# Binder mutations against a DUF4180 domain-containing protein

The target is a DUF4180 domain-containing protein from Bacteroidota.

Target sequence: MEIQFEFYENGETKVAELLSRTLIHSAAEMLDIMMGAYYQGASSLIIHQGHLSGSFFDLKTGVAGDILQKFSTYRMRLAIIGKFDNFSSKSLADFIRESNKFGRINFCGNIEEARLALSK

Starting minibinder sequence: MSRTEENIIELGQMFAMQMKVRMRSLERAKDDREKRIEVVEDILRLVERYSKPFAELFKELLKEIEEGN

Folding the sequences together gives this model.
């Protein structure tokens, strides 16, 4: 399994964008990807909504919370590019809003927004 | 402030953020007994998820203090 990234210089930080077409089902799978970027010197990771299984977006599974803890532990930030204006639940809408305020996991509409969020 | 202390604060902030989401869900369900039960059950799972990480970080901090750091 070979994970490929594209790297960006974002001021003094290095950002990795996941290029591989893989589906992430769990915090453990996300950790493997995050560590790949981390050991190549990135302090932030960009992924796309399509990289995440539906379990991430079902808050009661705990997947999103577990991923949040992993990123916090390694002082890594995450941006997820996708369409988040059509929420399936109010709890998910709340989580996205609060997560964007907190800044560890950021939900963005495009690469430019993702890079801006990760530069803060 | 030490890295361990920073980690404790971050963990607390993550817990508070997730609790806030659930408390809003509980308020939205104030006329729906079954939904309120479901939300409280989810809160219990959240508390359980955070209990060990908090304990481990405070044990780490205690060890640092005992070692004079």
């Amino acid at each position: 399994m070979e994970i490929q990234f594209e790297f960006y210089e974002n001021g003094e930080t290095k950002v990795a964008e996941l290029l591989s077409r893989t589906l992430i089902h769990s915090a453990a799978e996300m950790l493997d990807i995050m560590m790949g970027a981390y050991y190549q010197g990135a302090s932030s990771l960009i992924i796309h909504q399509g990289h995440l299984s539906g379990s991430f977006f079902d808050l009661k599974t705990g997947v999103a919370g577990d991923i949040l803890q992993k990123f916090s532990t390694y002082r890594m930030r995450l941006a997820i590019i996708g369409k988040f204006d059509n929420f399936s639940s109010k709890s998910l809408a709340d989580f996205i809003r609060e997560s964007n305020k907190f800044g560890r996991i950021n939900f963005c509409g495009n690469i430019e927004e993702a890079r801006l969020a990760l530069s803060k | 402030m030490s890295r361990t202390e920073e980690n404790i604060i971050e963990l607390g902030q993550m817990f508070a953020m997730q609790m806030k989401v659930r408390m809003r869900s509980l308020e939205r369900a104030k006329d729906d007994r079954e939904k309120r039960i479901e939300v409280v059950e989810d809160i219990l799972r959240l508390v359980e998820r955070y209990s060990k990480p908090f304990a481990e970080l405070f044990k780490e901090l205690l060890k640092e203090i005992e070692e004079g750091n």

All structures and outcomes here are computed predictions, and none was measured in an experiment.

1. Does V21F improve binding over the starting design, the first incumbent, or is it a liability? Prediction: It's a severe liability. Val21, in the binder's first helix, sits against the target's Ser91, Asp94, Phe95 and Glu98. With phenylalanine there, the binder cannot be placed reliably on the target. A site that accommodates a small branched side chain probably lacks room for an aromatic ring. The starting design stays.

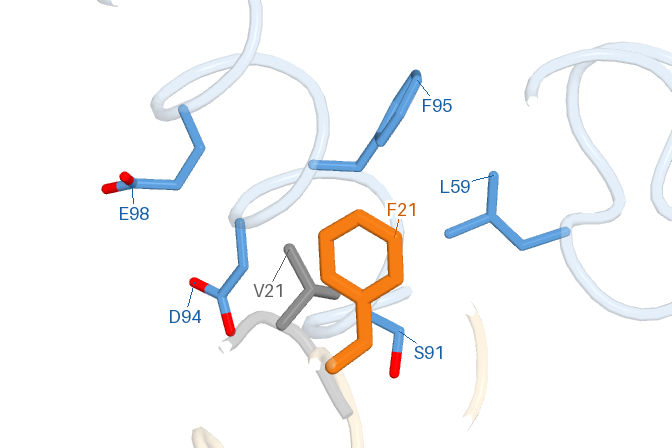
V21F near the target's Ser91, Asp94, Phe95 and Glu98, with the old side chain in gray, the new one in orange and target residues in blue. Only one of the repeated predictions is pictured each time, with dashes for its possible hydrogen bonds; only those that persist from model to model count as bonds in the text.

2. Up, down or flat: how does M17E+R24F affect binding? Prediction: Sharply down. In the first helix, Met17 rests on the target's Phe95 and Glu98, while Arg24 lies near the similarly charged target Arg97. The candidate has no dependable binding position and is dropped. Putting a carboxylate beside an aromatic ring and another acid could be costly, but the two mutations cannot be judged separately.

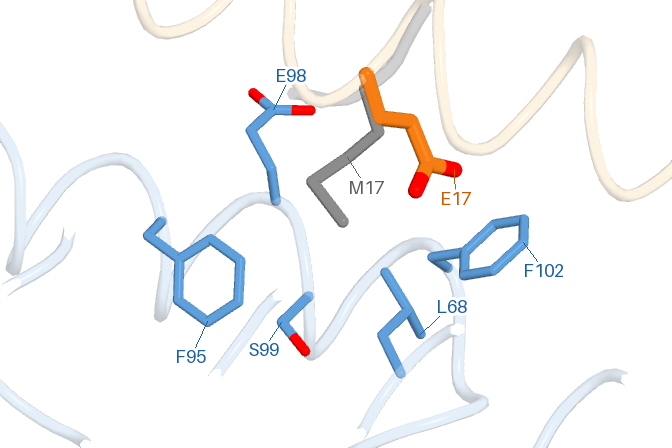
M17E, laid onto the earlier design's pose, near the target's Phe95, Glu98 and Phe102.

3. Is E10Y+P53N predicted to bind the target more strongly? Prediction: No, it appears to bind far more weakly. Glu10, in the first helix, hydrogen-bonds to the target's Ser72, lies against Ser72 and Phe102, and forms a salt bridge with Arg104. Pro53, in the second helix, only grazes the target's Gln69. Tyrosine cannot supply that salt bridge, but the candidate's placement is uncertain and either mutation could be responsible. The incumbent stands.

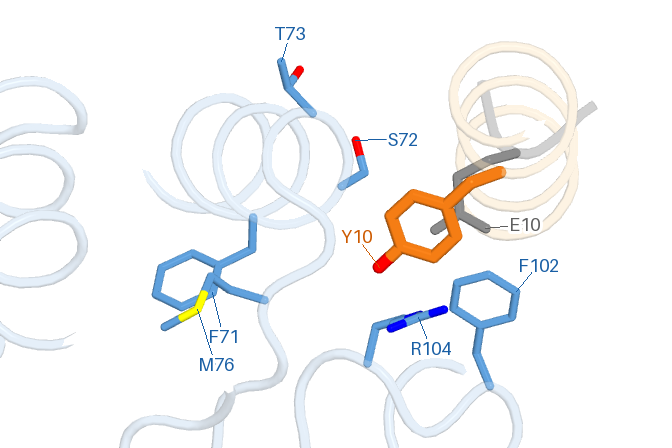
E10Y near the target's Ser72, Phe102 and Arg104.

4. Characterise the binding outcome of E10L+Q13L. Prediction: Greatly impaired binding. Glu10 and Gln13, one helical turn apart, both touch the target's Phe102. Leucines might seem suited to that ring, yet no trustworthy arrangement of the complex emerges. Leucine cannot make Glu10's polar bonds to the target's Ser72 and Arg104, a plausible cost, though the change at 13 may also matter. Neither mutation is kept.

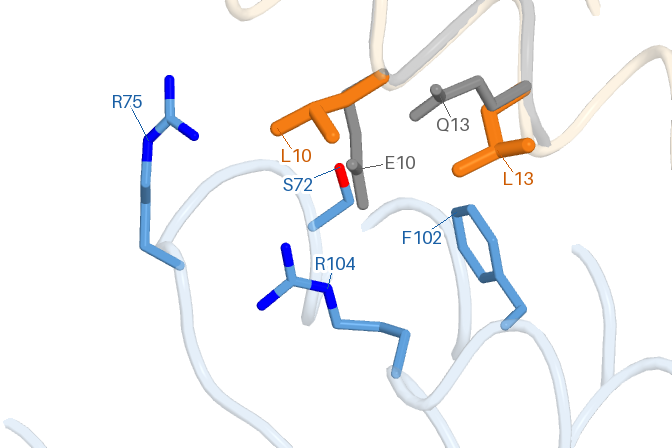
E10L+Q13L, laid onto the earlier design's pose, near the target's Ser72, Phe102 and Arg104.

5. Would R3Q leave the binder binding any differently from the incumbent? Prediction: No, essentially no differently. Arg3, at the start of the first helix, sits close to another positive charge, the target's loop residue Arg75. Neutral glutamine removes that pairing and just brushes Arg75, but the binder's Glu6 loses its salt bridge to the same residue. The effects may cancel, or both may be minor. Arg3 stays.

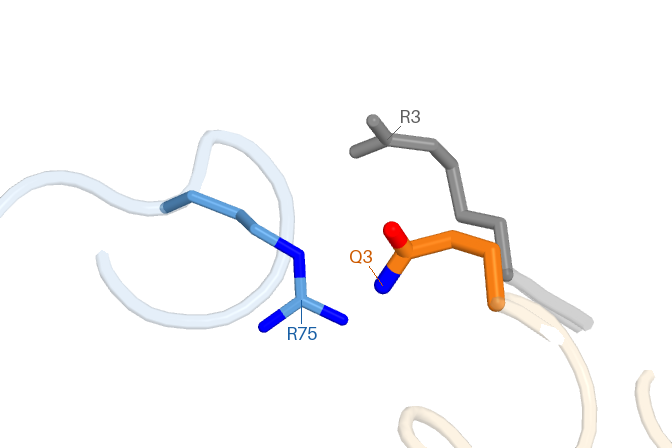
R3Q beside the target's Arg75.

6. Does R3E+R28H reduce how well the binder holds the target? Prediction: Yes, the hold is reduced. An acid at 3 could in principle complement the target's Arg75. Farther along the first helix, however, Arg28 lies against the target's Lys90, hydrogen-bonds to Ser91 and forms a salt bridge with Asp94. Shorter, mostly uncharged histidine is unlikely to do all three. The candidate's position on the target is unresolved, so this is conjecture, and the pair is discarded.

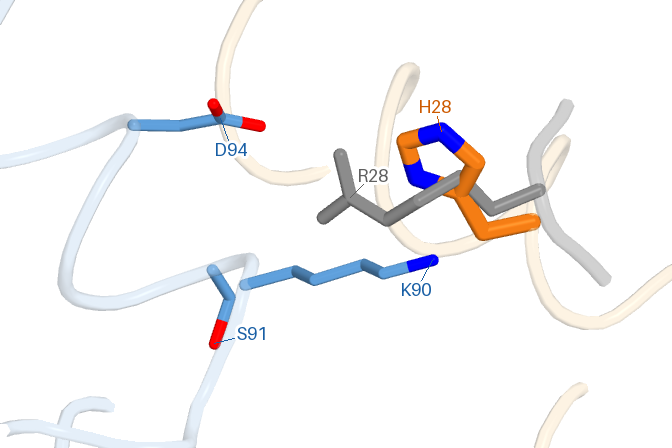
R28H near the target's Lys90, Ser91 and Asp94.

7. Does M14I+E38D improve binding, or is it a liability? Prediction: It improves binding greatly. Met14, in the first helix, contacts the target's Leu68, Gln69, Ser72 and Phe102. Isoleucine keeps all but Ser72, and the binder's Leu11 now settles against Gln69. Position 38, in the second helix, makes no lasting target contact with either acid. A compact, less flexible hydrophobe may fit this patch better, but neither mutation is tested alone. Both carry forward in the new incumbent.

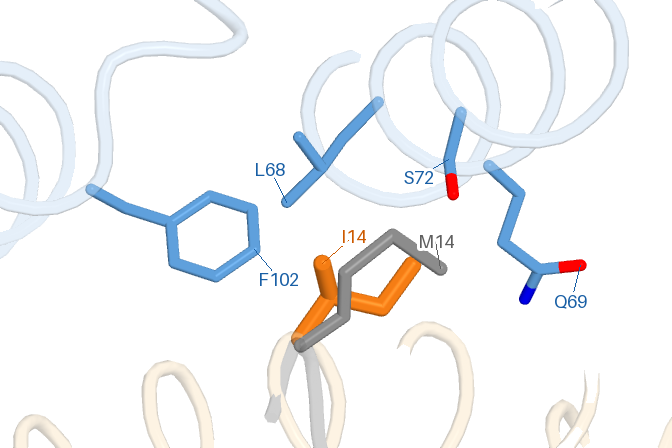
M14I among the target's Leu68, Gln69, Ser72 and Phe102.

8. Up, down or flat: how does E6D affect binding? Prediction: Flat. Glu6, early in the first helix, forms a salt bridge with the target's Arg75. The shorter aspartate instead makes a hydrogen bond to that residue involving the backbone. This end of the interface seems to tolerate either arrangement. The incumbent keeps Glu6.

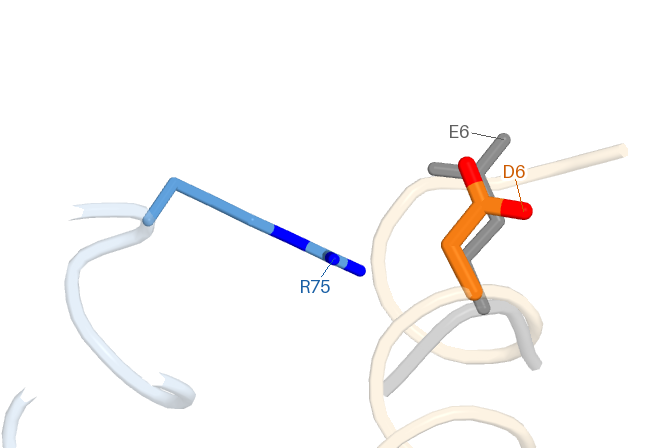
E6D beside the target's Arg75.

9. Is P53R predicted to bind the target more strongly? Prediction: No, it appears to bind more weakly. Where proline scarcely reaches the target's Gln69, arginine leans on it, hydrogen-bonds to it and adds a salt bridge with Asp66. Meanwhile the binder's Ile14 and Tyr50 both lose their packing against Gln69. The new polar bonds seem to displace contacts that are worth more. Pro53 remains.

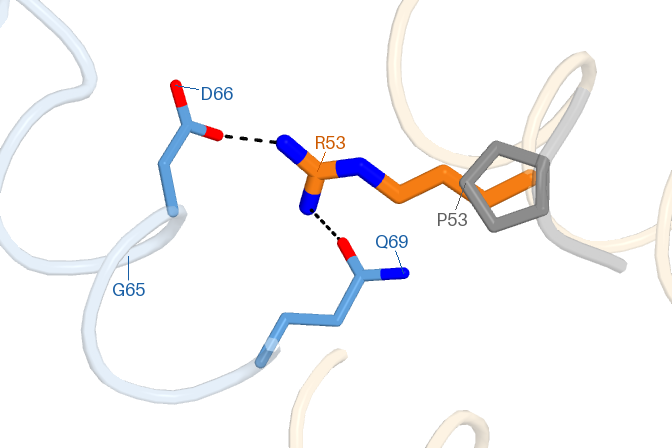
P53R near the target's Gly65, Asp66 and Gln69.

10. Characterise the binding outcome of R49Y. Prediction: Impaired binding. Arg49, in the second helix, forms a salt bridge with the target's Asp66. Tyrosine substitutes a hydrogen bond and lies against Asp66 and Gln69, while the binder's Leu11 loses touch with Gln69. A neutral ring is probably a poorer partner for the carboxylate, and it may disturb nearby packing. Arg49 is retained.

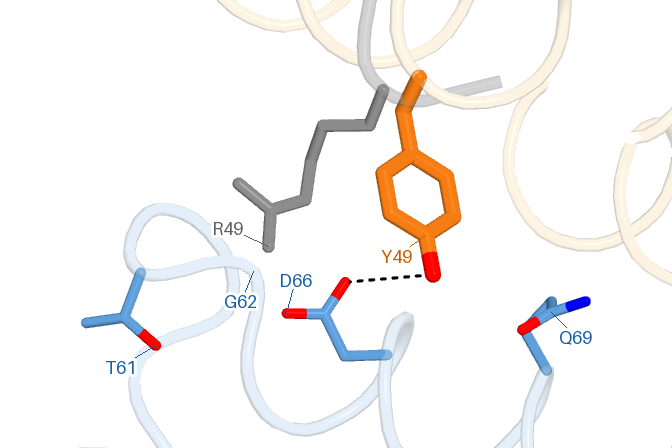
R49Y near the target's Gly62, Asp66 and Gln69.

11. Would Q18S leave the binder binding any differently from the incumbent? Prediction: Yes, much more weakly. Gln18, in the first helix, makes only glancing contact with the target's Gly65, Leu68 and Phe95. Serine has no stable target contact, and the binder's Ile14 comes away from Gln69. The longer side chain may fill space or support its neighbours more than its light contacts suggest. The incumbent is unchanged.

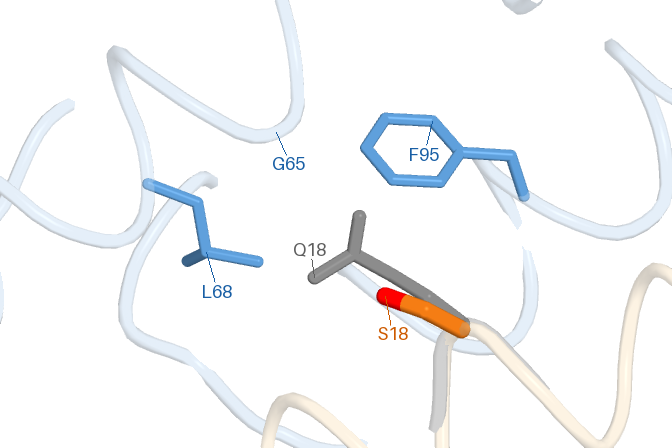
Q18S near the target's Gly65, Leu68 and Phe95.

12. Does I14L+P53Q reduce how well the binder holds the target? Prediction: Yes, the hold is reduced. Leucine at 14 keeps isoleucine's contacts with the target's Leu68 and Phe102 but loses Gln69. Glutamine at 53 skims Gln69 much as proline does. Branching closer to the backbone may suit position 14, although replacing the proline could also alter the second helix. Neither mutation is adopted.

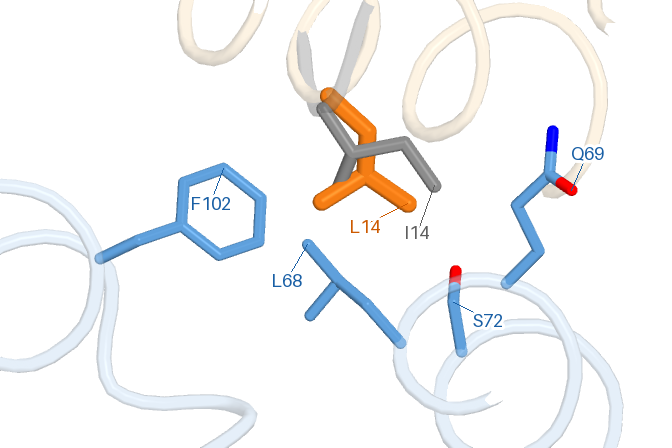
I14L among the target's Leu68, Gln69, Ser72 and Phe102.

13. Does Q13W improve binding, or is it a liability? Prediction: It's a liability. Glutamine and tryptophan both rest against the target's Phe102, so the large ring gains no new partner. Elsewhere, the binder's Lys35 comes close to the target's Lys60. That meeting of positive charges may hurt, but the contacts give no firm explanation. Gln13 stays.

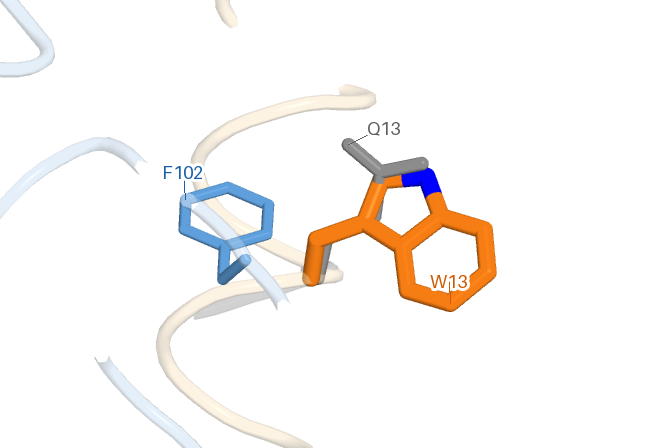
Q13W beside the target's Phe102.

14. Up, down or flat: how does R22F+R28Q affect binding? Prediction: Steeply down. Arg22, in the first helix, lightly touches the target's Leu59, whereas phenylalanine finds no consistent partner. Glutamine at 28 still lies against the target's Lys90 but gives up the salt bridge with Asp94. Both candidates that replace Arg28 fare worse, hinting that its charge matters, though each includes a second mutation. The incumbent holds.

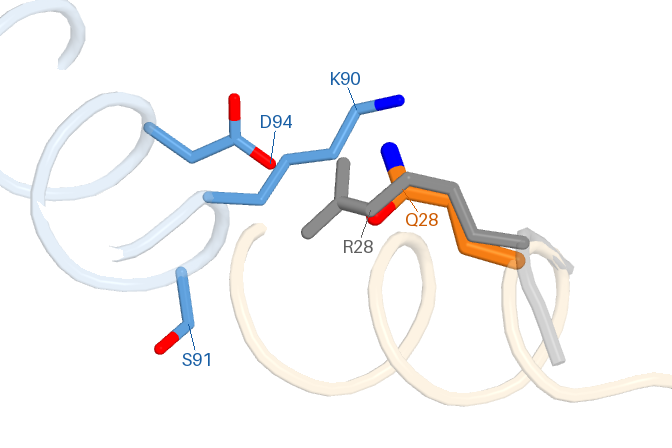
R28Q near the target's Lys90, Ser91 and Asp94.

15. Is E10D predicted to bind the target more strongly? Prediction: No, it appears to bind more weakly. Aspartate keeps the negative charge but is one methylene shorter. It forms a salt bridge with the target's Arg75 while losing glutamate's contacts with Ser72, Phe102 and Arg104. Together with the tyrosine and leucine candidates, this suggests that position 10 needs both charge and reach. Glu10 is kept.

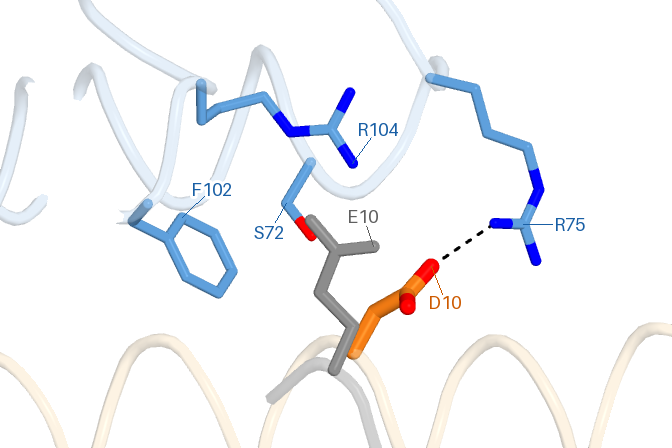
E10D near the target's Ser72, Arg75, Phe102 and Arg104.

16. Characterise the binding outcome of Q18A. Prediction: Severely impaired binding. Alanine gives up glutamine's faint contacts with the target's Gly65, Leu68 and Phe95. It favours helices, so poor helix formation is an unlikely cause. As with serine, the side chain is probably too short for this site. The mutation is dropped.

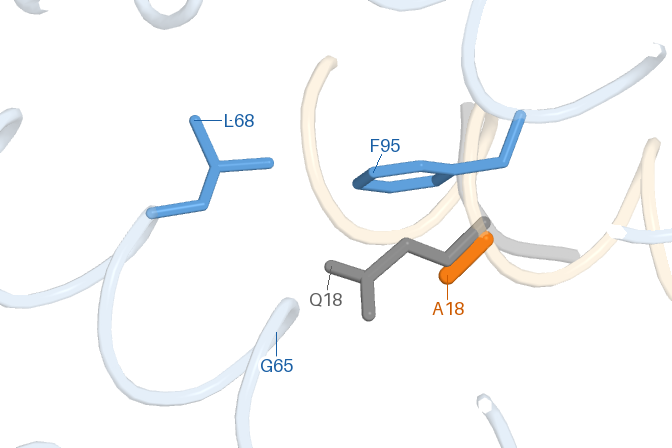
Q18A near the target's Gly65, Leu68 and Phe95.

17. Would Q18E leave the binder binding any differently from the incumbent? Prediction: Yes, more strongly. Glutamate matches glutamine's length and adds a negative charge, yet it only grazes the target's Gly65. The gains lie elsewhere: the binder's Glu10 adds a salt bridge with the target's Arg75, and the binder's Arg49 gains a hydrogen bond to Gln69 involving the backbone. The binder may sit a little differently, but the local contacts do not show why the charge helps. This candidate becomes the incumbent.

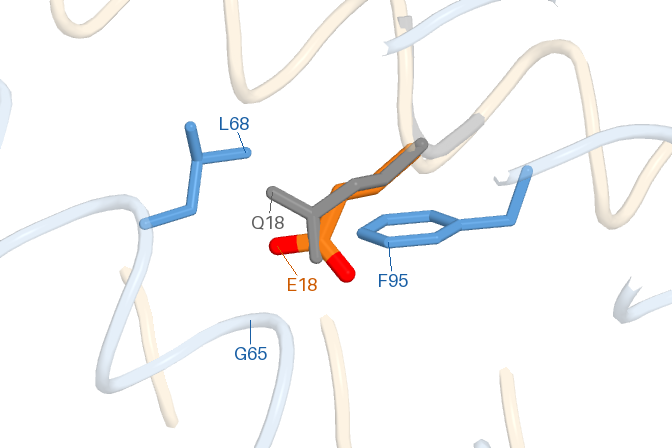
Q18E near the target's Gly65, Leu68 and Phe95.

18. Does R24Y reduce how well the binder holds the target? Prediction: No, the hold is essentially unaffected. In the incumbent, Arg24 forms a salt bridge with the target's Glu98 but also lies near its positive Arg97. Tyrosine sheds both charge interactions, rests against Asp94 and Glu98, and hydrogen-bonds to Glu98. The binder's Glu10 loses its bridge to Arg75. Gains and losses appear to balance, and Arg24 stays.

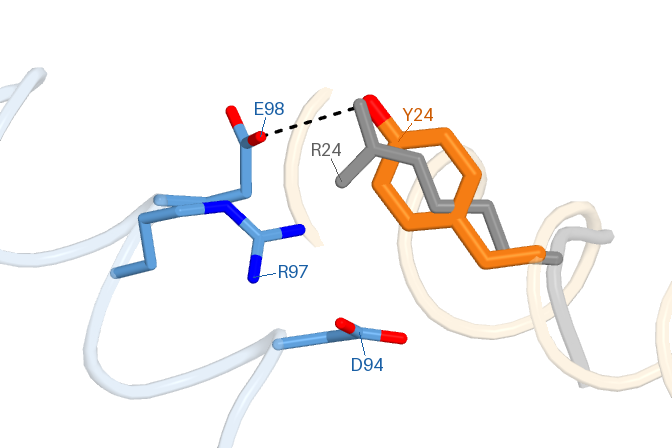
R24Y near the target's Asp94, Arg97 and Glu98.

19. Does N7D improve binding, or is it a liability? Prediction: Neither; it's neutral. In the first helix, Asn7's hydrogen bond to the target's Arg75 becomes a salt bridge with aspartate. The binder's Arg3 and Lys20 gain packing against the target's Arg75 and Glu98, respectively. However, Glu10 loses its own bridge to Arg75, and Leu11 parts from the target's Gln69. Arg75 may simply be exchanging one acidic partner for another. Asn7 is retained.

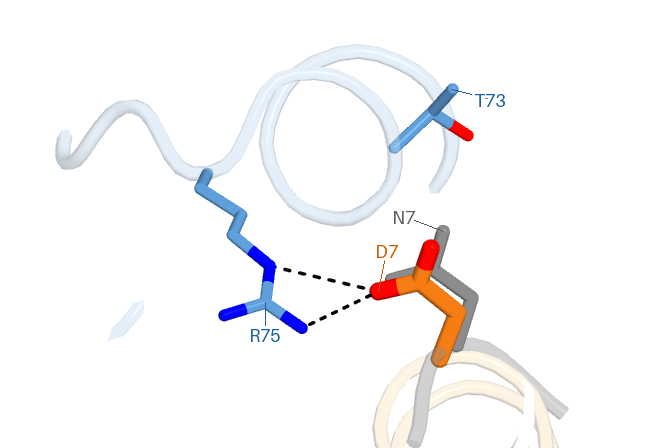
N7D near the target's Thr73 and Arg75.

The best design overall is candidate 17, carrying M14I+Q18E+E38D. It is predicted to bind far better than the starting design, and its interface is modelled with confidence.

Final sequence: MSRTEENIIELGQIFAMEMKVRMRSLERAKDDREKRIDVVEDILRLVERYSKPFAELFKELLKEIEEGN

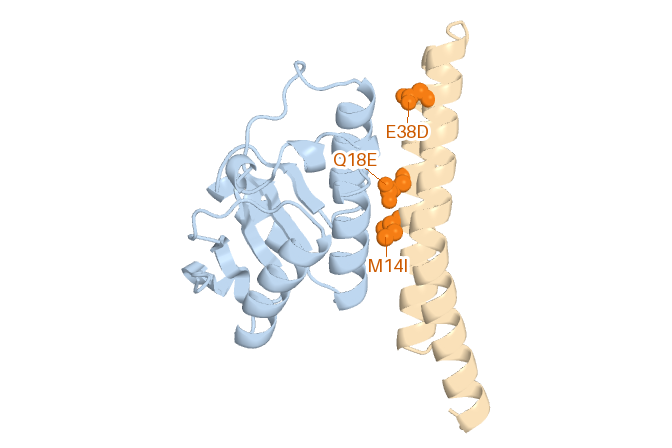
The whole final complex, with the target in pale blue, the binder in pale orange and the side chains that differ from the start as orange spheres.

The predictions favor a binder whose first helix lays modestly sized hydrophobic side chains across the target's helices. Ile14 meets the target's Leu68, Gln69 and Phe102, Met17 meets Phe95 and Glu98, and Val21 meets Ser91, Asp94 and Phe95. The binder's Leu11 and Tyr50 add packing against Gln69. Position 18 appears to need a side chain of glutamine's length, with glutamate the best of those tried.

Around these contacts, the predictions favor long, complementary charges: binder Glu10 for the target's Ser72, Arg75 and Arg104, binder Arg49 for Asp66, and probably binder Arg28 for Asp94. Positions 3, 6, 7 and 24 each tolerate a substitution without a predicted gain.

The changes to avoid, on this computed evidence, are bulky rings at 13 or 21, short side chains at 10 or 18, and new contacts from 49 or 53 that come at the expense of existing packing around the target's Gln69.